Q: What surface of the target does this antibody Fv cover?

A: A helical, lysine-rich face of a GreA/GreB N-terminal domain-containing protein from the Bacillus cereus group.

Q: The target sequence is: MSIERQYIEKVIVDMEKRMNHLTKMRKLHDEKLNSLEDDGTFEEGLYKGYNNAQEREMDFLKTELTFLKGALEK

The starting Fv is: VH: EVQLVESGPGLVQPSQSLSITCTVSGFSLTSAEVHWVRQSPGKGLEWLGVIWDEGLTSYNAAFISRLSITKDNSKSQVFFKMNSLQPNDTAVYYCDRMGEYYPDGDYWGQGTLVTVSA VL: DVLMTQSPLSLPVSLGDQASISCRSSQTLQNEFDVNYLEWYLQKPGQSPKLLIYKASILDYGVPDRFSGSGSGTDFTLKISRVEAEDLGVYYCFQDPDLTLTFGGGTKLEIK

A model of the two together, with the target as the first chain:
């Protein structure tokens, strides 16, 4: 296995681990949001903000993973 | 070098609380999650809960009413507390950094035996 | 919570035999990119568990190539092509994509 291929595979592993983590954090934050009794609280805004930022990161990871996996198939 | 070391009481009376400290070295608690797992004598592994690097926690549903996991990042310590122990809570308790892949590794403590007397 | 069911619970073998261990989950472990977050651990007598396989089929560093993992979604298999004495112990599957994590009940690989 070439060094370049090993590097790409390592990056894929790390990105898939990060993606799994973000999926879990989304579930955790959604549980916190569902347990809140009042709408419009600071805490509600905090967890919605985390979810929005993490969704952007997830979209980036999905795009880069598609590219990197395609590079390994050539 | 990554290490996790559990320190616990050994023997606990029924209905009392169990407190275990996990002291970590070779990594930062701000960038890793720590899991707690137990194994009763002659039985399988049972996942209890996790403290995420952000400081939030998730617990096994069977334990959520009596389990609390906290940490002190500056002391490199994770604290496990479980209330209302009964004899069937006798087990080896592990803290671990599982789910890491090479080269970061998957690391378990040696475990600490906790016996709940009759 | 995701239920993890292993079979068999005990697998007696002779050295050199092929061994096959099954794990089934109550929910899919596969994400939208076809990654299966299923791990296999081996616990040898007197030791802490050690990771063997992650993402259902990828061997951890230093794991001999006589080990293999396969399956997707809810059905997974670990195989050993030729059992050696150092392979004896209890094998656990483990799910990672859910917020709460679950081990299977274990499969003890032992000499006939």
């Amino acid at each position: 296995m070439s060094i370049e291929r090993q590097y790409i595979e390592k990056v894929i592993v790390d990105m898939e681990k990060r993606m799994n983590h973000l999926t879990k954090m989304r579930k955790l934050h959604d549980e916190k949001l569902n347990s809140l009794e009042d709408d419009g609280t600071f805490e509600e805004g905090l967890y919605k903000g985390y979810n929005n930022a993490q969704e952007r990161e997830m979209d980036f990871l999905k795009t880069e993973l598609t590219f990197l996996k395609g590079a390994l198939e050539k | 070098e990554v290490q996790l070391v559990e320190s616990g009481p050994g023997l606990v009376q029924p209905s009392q609380s169990l407190s275990i400290t996990c002291t970590v070295s070779g990594f930062s608690l701000t960038s890793a999650e720590v899991h707690w797992v137990r194994q009763s004598p002659g039985k399988g592994l049972e996942w209890l809960g996790v403290i995420w690097d952000e400081g939030l926690t998730s617990y096994n549903a069977a334990f959520i009413s009596r389990l609390s996991i906290t940490k002190d990042n500056s002391k490199s310590q994770v604290f496990f507390k479980m209330n209302s122990l009964q004899p069937n809570d006798t087990a080896v308790y592990y803290c671990d950094r599982m789910g890491e892949y090479y080269p970061d590794g998957d690391y378990w403590g040696q475990g600490t035996l906790v016996t709940v007397s009759a | 919570d995701v239920l993890m069911t292993q079979s068999p619970l005990s697998l007696p073998v002779s050295l050199g035999d092929q061994a096959s261990i099954s794990c089934r989950s109550s929910q899919t472990l596969q994400n939208e990119f076809d990654v299966n977050y299923l791990e296999w651990y081996l616990q040898k007598p007197g030791q802490s568990p050690k990771l063997l396989i992650y993402k259902a089929s990828i061997l951890d560093y230093g794991v001999p190539d006589r080990f293999s993992g396969s399956g997707s979604g809810t059905d997974f298999t670990l195989k050993i092509s030729r059992v050696e004495a150092e392979d004896l112990g209890v094998y656990y599957c483990f799910q990672d994509p859910d917020l709460t994590l679950t081990f299977g009940g274990g499969t003890k690989l032992e000499i006939k």

How should I read the results?

A: All structures and binding effects are a model's predictions, not measurements. Binder residues carry HC or LC for heavy or light chain, and the rest are the target's. Numbering is sequential along each chain.

Q: HC Ser58 grazes Leu28. How does phenylalanine in its place change affinity?

A: It probably lowers it sharply. No reliable pose emerges, perhaps because the ring lacks room.

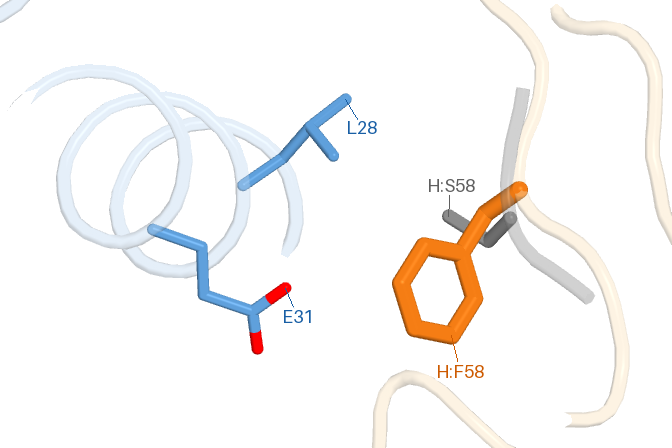
Phenylalanine in place of HC Ser58, with the old side chain gray, the new orange, and target Leu28 and Glu31 blue. Only one of the repeated predictions is pictured each time, with dashes for its possible hydrogen bonds; the text counts only contacts that most of the models share.

Q: LC Glu32 forms a salt bridge with Lys62. Is glutamine in its place an upgrade?

A: No, more of a predicted sidegrade. Glutamine makes no lasting contact, and other contacts reshuffle, so the bridge seems dispensable.

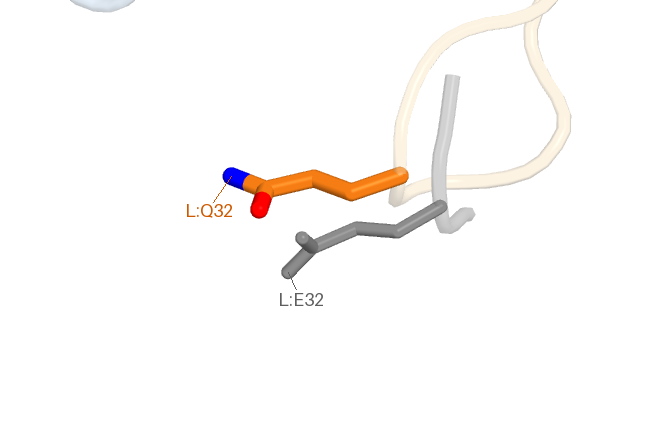
Glutamine in place of LC Glu32, with the old binder overlaid on the new pose.

Q: Is valine in place of HC Thr57, which skims Leu28, an improvement over the current lead?

A: No, it's predicted to be on par. The similarly shaped valine also skims Leu28, suggesting the hydroxyl matters little.

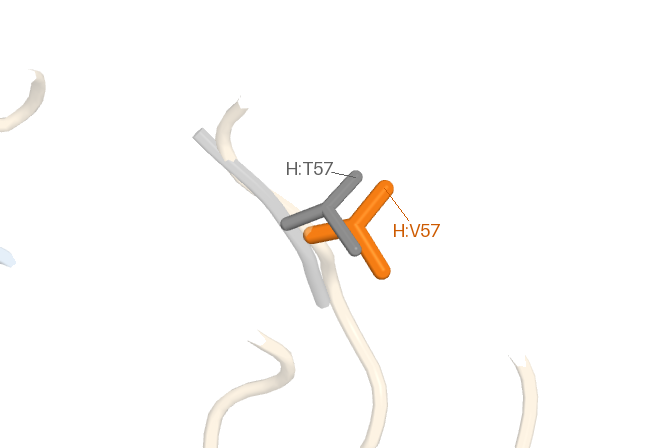
Valine in place of HC Thr57.

Q: LC Val35 rests against Glu16, and LC Leu99 against Lys24, Lys27 and Leu28. How do isoleucine and phenylalanine in their respective places change affinity?

A: They probably lower it, and the pose is uncertain. Either larger side chain could crowd the helix.

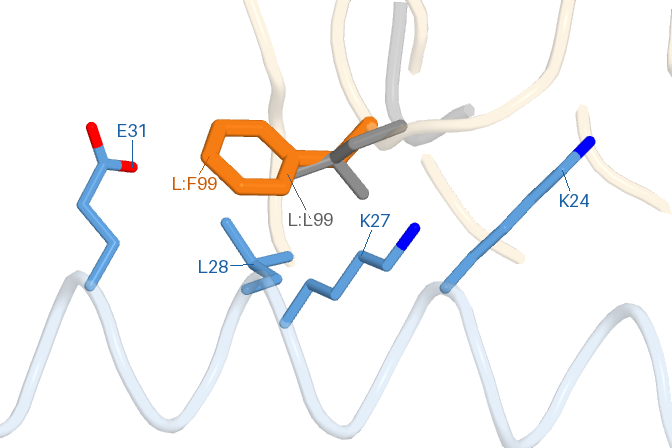
Phenylalanine in place of LC Leu99, with Lys24, Lys27, Leu28 and Glu31.

Q: LC Tyr37 hydrogen-bonds to the Glu16 backbone and touches Asn20. Is tryptophan in its place an upgrade?

A: Yes, a predicted upgrade, and it becomes the current lead. Tryptophan lies across Glu16, Lys17 and Asn20. Its broader ring likely outweighs losing that hydrogen bond and one from LC Asp96 to Asn20.

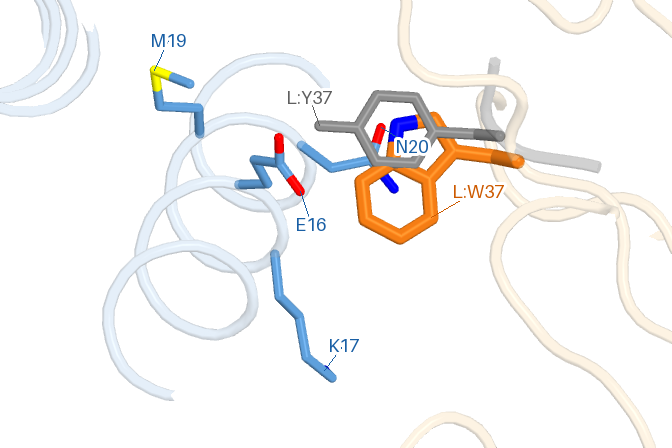
Tryptophan in place of LC Tyr37, with Glu16, Lys17, Met19 and Asn20.

Q: Take serine in place of that LC Trp37, with tryptophan in place of LC Leu99, which meets Lys24, Lys27 and Leu28. Is this candidate an improvement?

A: No, it's a large predicted step backward, with no dependable pose. Serine may leave a gap while tryptophan overfills its site, but their effects can't be separated.

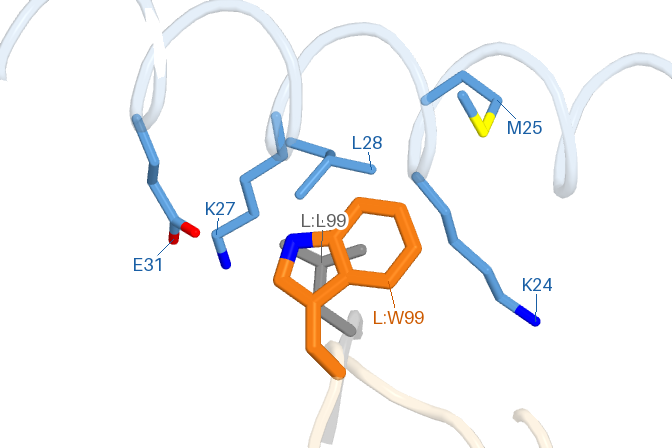
Tryptophan in place of LC Leu99, with Lys24, Met25, Lys27, Leu28 and Glu31.

Q: LC Phe33 nestles against Met19, Met58 and Lys62. How does tyrosine in its place change affinity?

A: It probably leaves it unchanged, so phenylalanine stays. Tyrosine adds a hydrogen bond to Lys62 but loses Met58, plausibly an even trade.

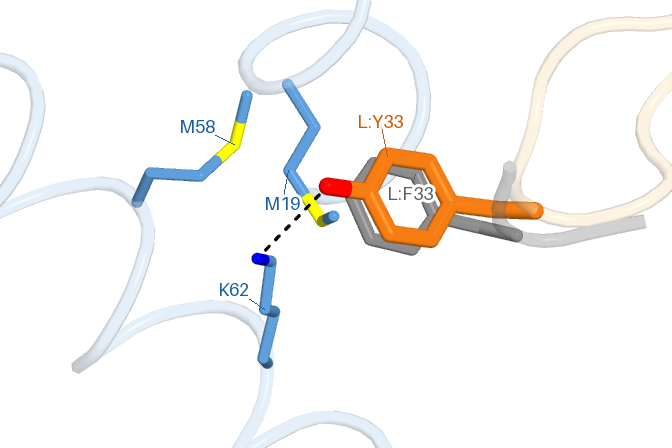
Tyrosine in place of LC Phe33, with Met19, Met58 and Lys62.

Q: Is that same tyrosine an upgrade alongside arginine in place of HC Leu56, which leans on Leu28?

A: No, a predicted downgrade. Arginine keeps the Leu28 contact and hydrogen-bonds to its backbone, while tyrosine behaves as before. Since tyrosine alone is neutral, arginine is the likely cause, perhaps because its charge suits this lysine-rich face poorly.

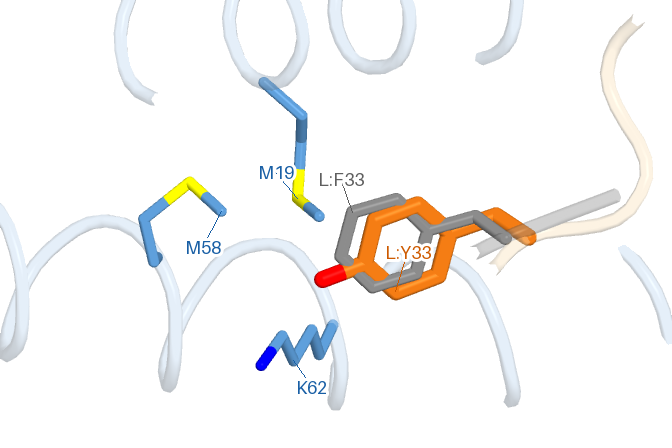
Tyrosine in place of LC Phe33 in the paired candidate, with Met19, Met58 and Lys62.

Q: HC Trp52 covers Lys24, Met25 and Leu28, and LC Asp98 forms a salt bridge with Lys27. How do leucine and glycine in their respective places change affinity?

A: They probably lower it greatly, leaving no trustworthy pose. Losing the broad ring, the charge pair or both could be responsible.

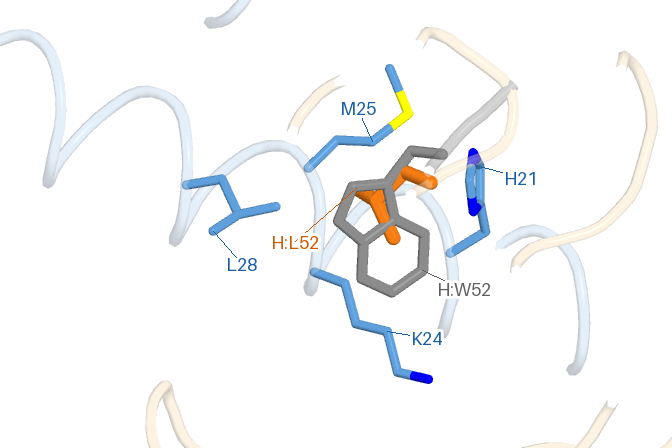
Leucine in place of HC Trp52, with His21, Lys24, Met25 and Leu28.

Q: Is tyrosine in place of LC Val35, which touches Glu16, an upgrade?

A: No, a sidegrade is expected. Tyrosine also touches Glu16, apparently gaining little from its size. Elsewhere, a salt bridge from HC Glu100 shifts from Lys17 to Lys24.

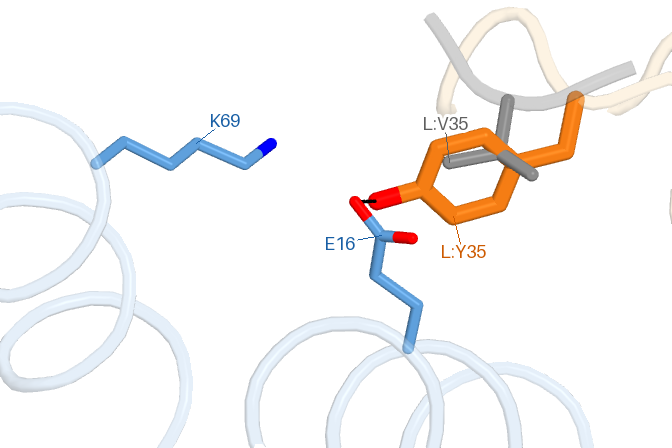
Tyrosine in place of LC Val35, with Glu16 and Lys69.

Q: HC Glu54 hydrogen-bonds to His29, and LC Trp37 spans Glu16, Lys17 and Asn20. Are threonine and histidine in their respective places an improvement?

A: No, they're predicted to be a long step backward, without a convincing pose. Both smaller side chains may fall short of their partners, though neither is tested alone.

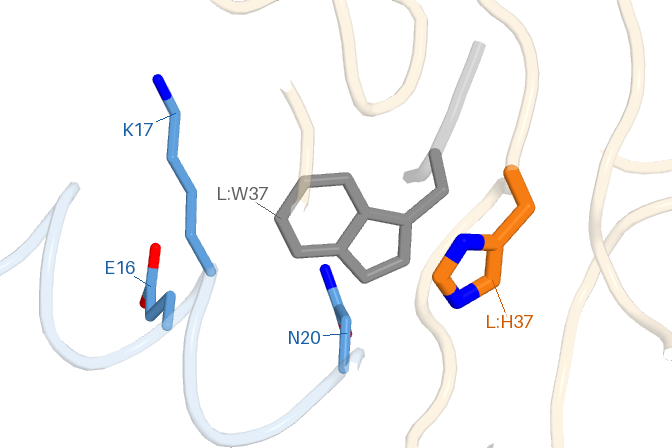
Histidine in place of LC Trp37, with Glu16, Lys17 and Asn20.

Q: HC Asp53 brushes His21, and LC Asp98 pairs with Lys27. How does glutamate in place of each change affinity?

A: It probably raises it, and both mutations join the current lead. The contacts stay the same, so they don't explain the gain. Longer reach might ease the Lys27 salt bridge, but neither mutation can take sole credit.

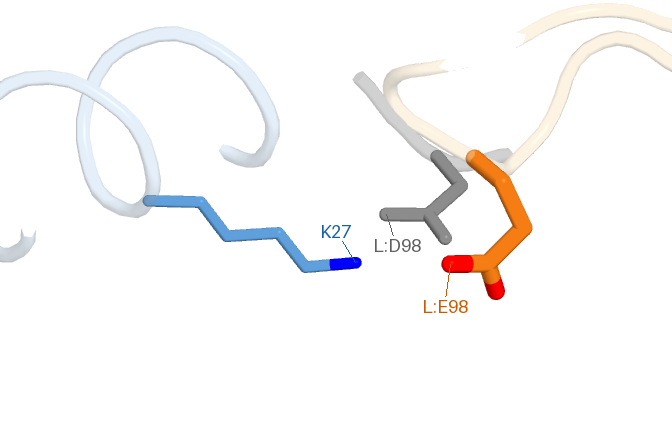
Glutamate in place of LC Asp98, with Lys27.

Q: LC Pro97 only just reaches Asn20, Lys24 and Lys27. Is leucine in its place an upgrade?

A: Yes, a computed upgrade, and it is kept. Leucine merely grazes Asn20 and Lys24, so direct contact offers no explanation. Removing proline's constraint may let the neighbouring acidic residues settle better.

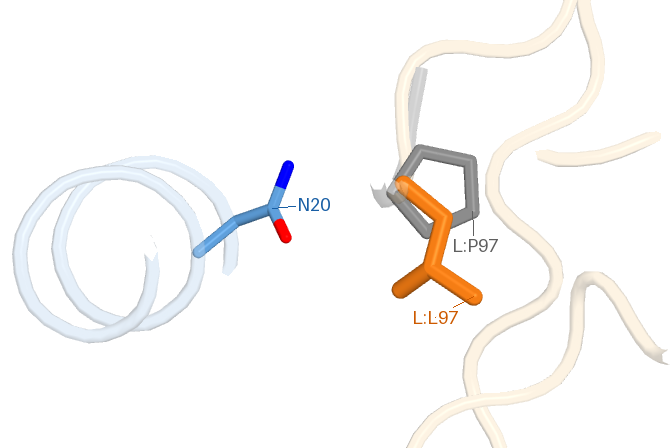
Leucine in place of LC Pro97, with Asn20.

Q: Is phenylalanine in place of HC Leu56, still against Leu28, an improvement over the current lead?

A: No, it's modelled as on par. The ring reaches Leu28, His29 and Tyr50, but losses elsewhere, including HC Trp52 on Leu28, may cancel the benefit.

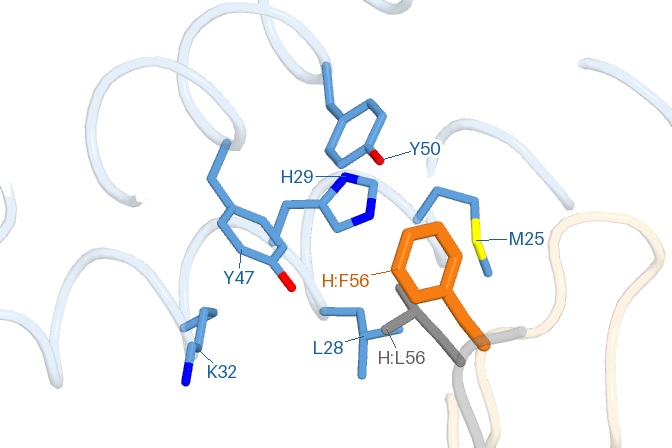
Phenylalanine in place of HC Leu56, with Met25, Leu28, His29, Lys32, Tyr47 and Tyr50.

Q: LC Glu32 now hardly reaches Lys62, while LC Trp37 covers Glu16, Lys17 and Asn20. How do methionine and serine in their respective places change affinity?

A: They probably lower it. Methionine finds Met19 and Thr23, but serine holds no steady contact and LC Val35 loses Glu16. The missing ring is the likelier cause, though it isn't isolated.

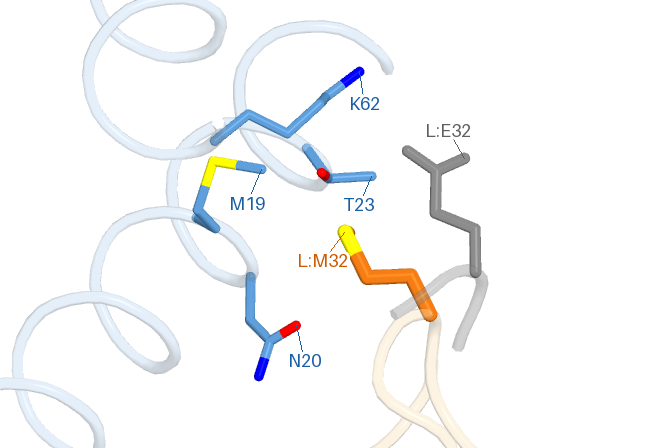
Methionine in place of LC Glu32, with Met19, Asn20, Thr23 and Lys62.

Q: HC Glu100 forms salt bridges with Lys10 and Lys17, near the like-charged Asp14. Is aspartate in its place an upgrade?

A: No, a predicted sidegrade. Aspartate scarcely reaches Lys17. Less repulsion from Asp14 might offset the lost bridges.

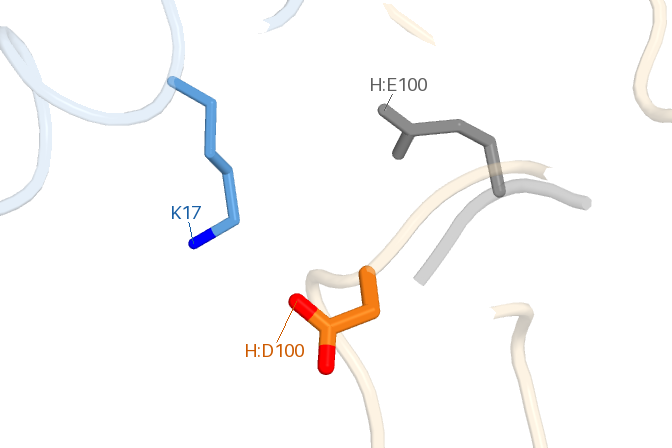
Aspartate in place of HC Glu100, with Lys17 and the old binder overlaid on the new pose.

Q: Which candidate is best overall?

A: The one carrying HC Glu53 with LC Trp37, LC Leu97 and LC Glu98. It is predicted to bind far better than the start, with moderate confidence in its interface.

Its sequence is: VH: EVQLVESGPGLVQPSQSLSITCTVSGFSLTSAEVHWVRQSPGKGLEWLGVIWEEGLTSYNAAFISRLSITKDNSKSQVFFKMNSLQPNDTAVYYCDRMGEYYPDGDYWGQGTLVTVSA VL: DVLMTQSPLSLPVSLGDQASISCRSSQTLQNEFDVNWLEWYLQKPGQSPKLLIYKASILDYGVPDRFSGSGSGTDFTLKISRVEAEDLGVYYCFQDLELTLTFGGGTKLEIK

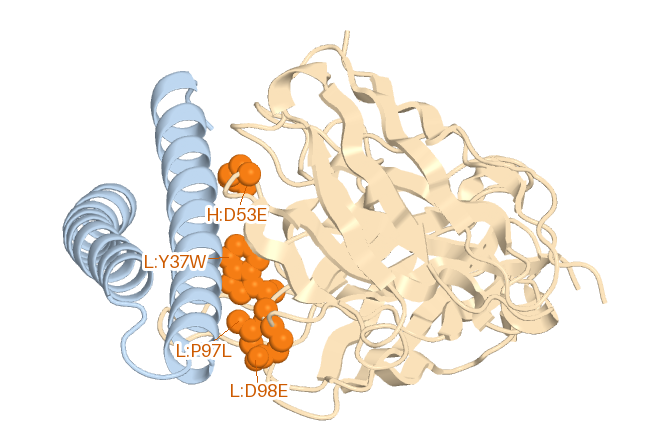
The final complex, with the target pale blue, the binder pale orange and the mutated side chains as orange spheres.

Q: What does this target want from a binder?

A: The predictions favor broad rings against the helix: LC Trp37 over Glu16, Lys17 and Asn20, HC Trp52 over His21, Met25 and Leu28, and phenylalanine or tyrosine at LC 33 by Met19. Leucines at HC 56 and LC 99 cover Leu28.

They also favor complementary charges: LC Asp96 with Lys24, LC Glu98 with Lys27, HC Asp104 with Lys17, and LC Lys55 with Glu16. Glutamates at HC 53 and LC 98 help as a pair, and leucine beats proline at LC 97.

They disfavor phenylalanine at HC 58 and probably arginine at HC 56. On the evidence of paired mutations only, they also discourage shrinking either tryptophan or putting aromatics at LC 99.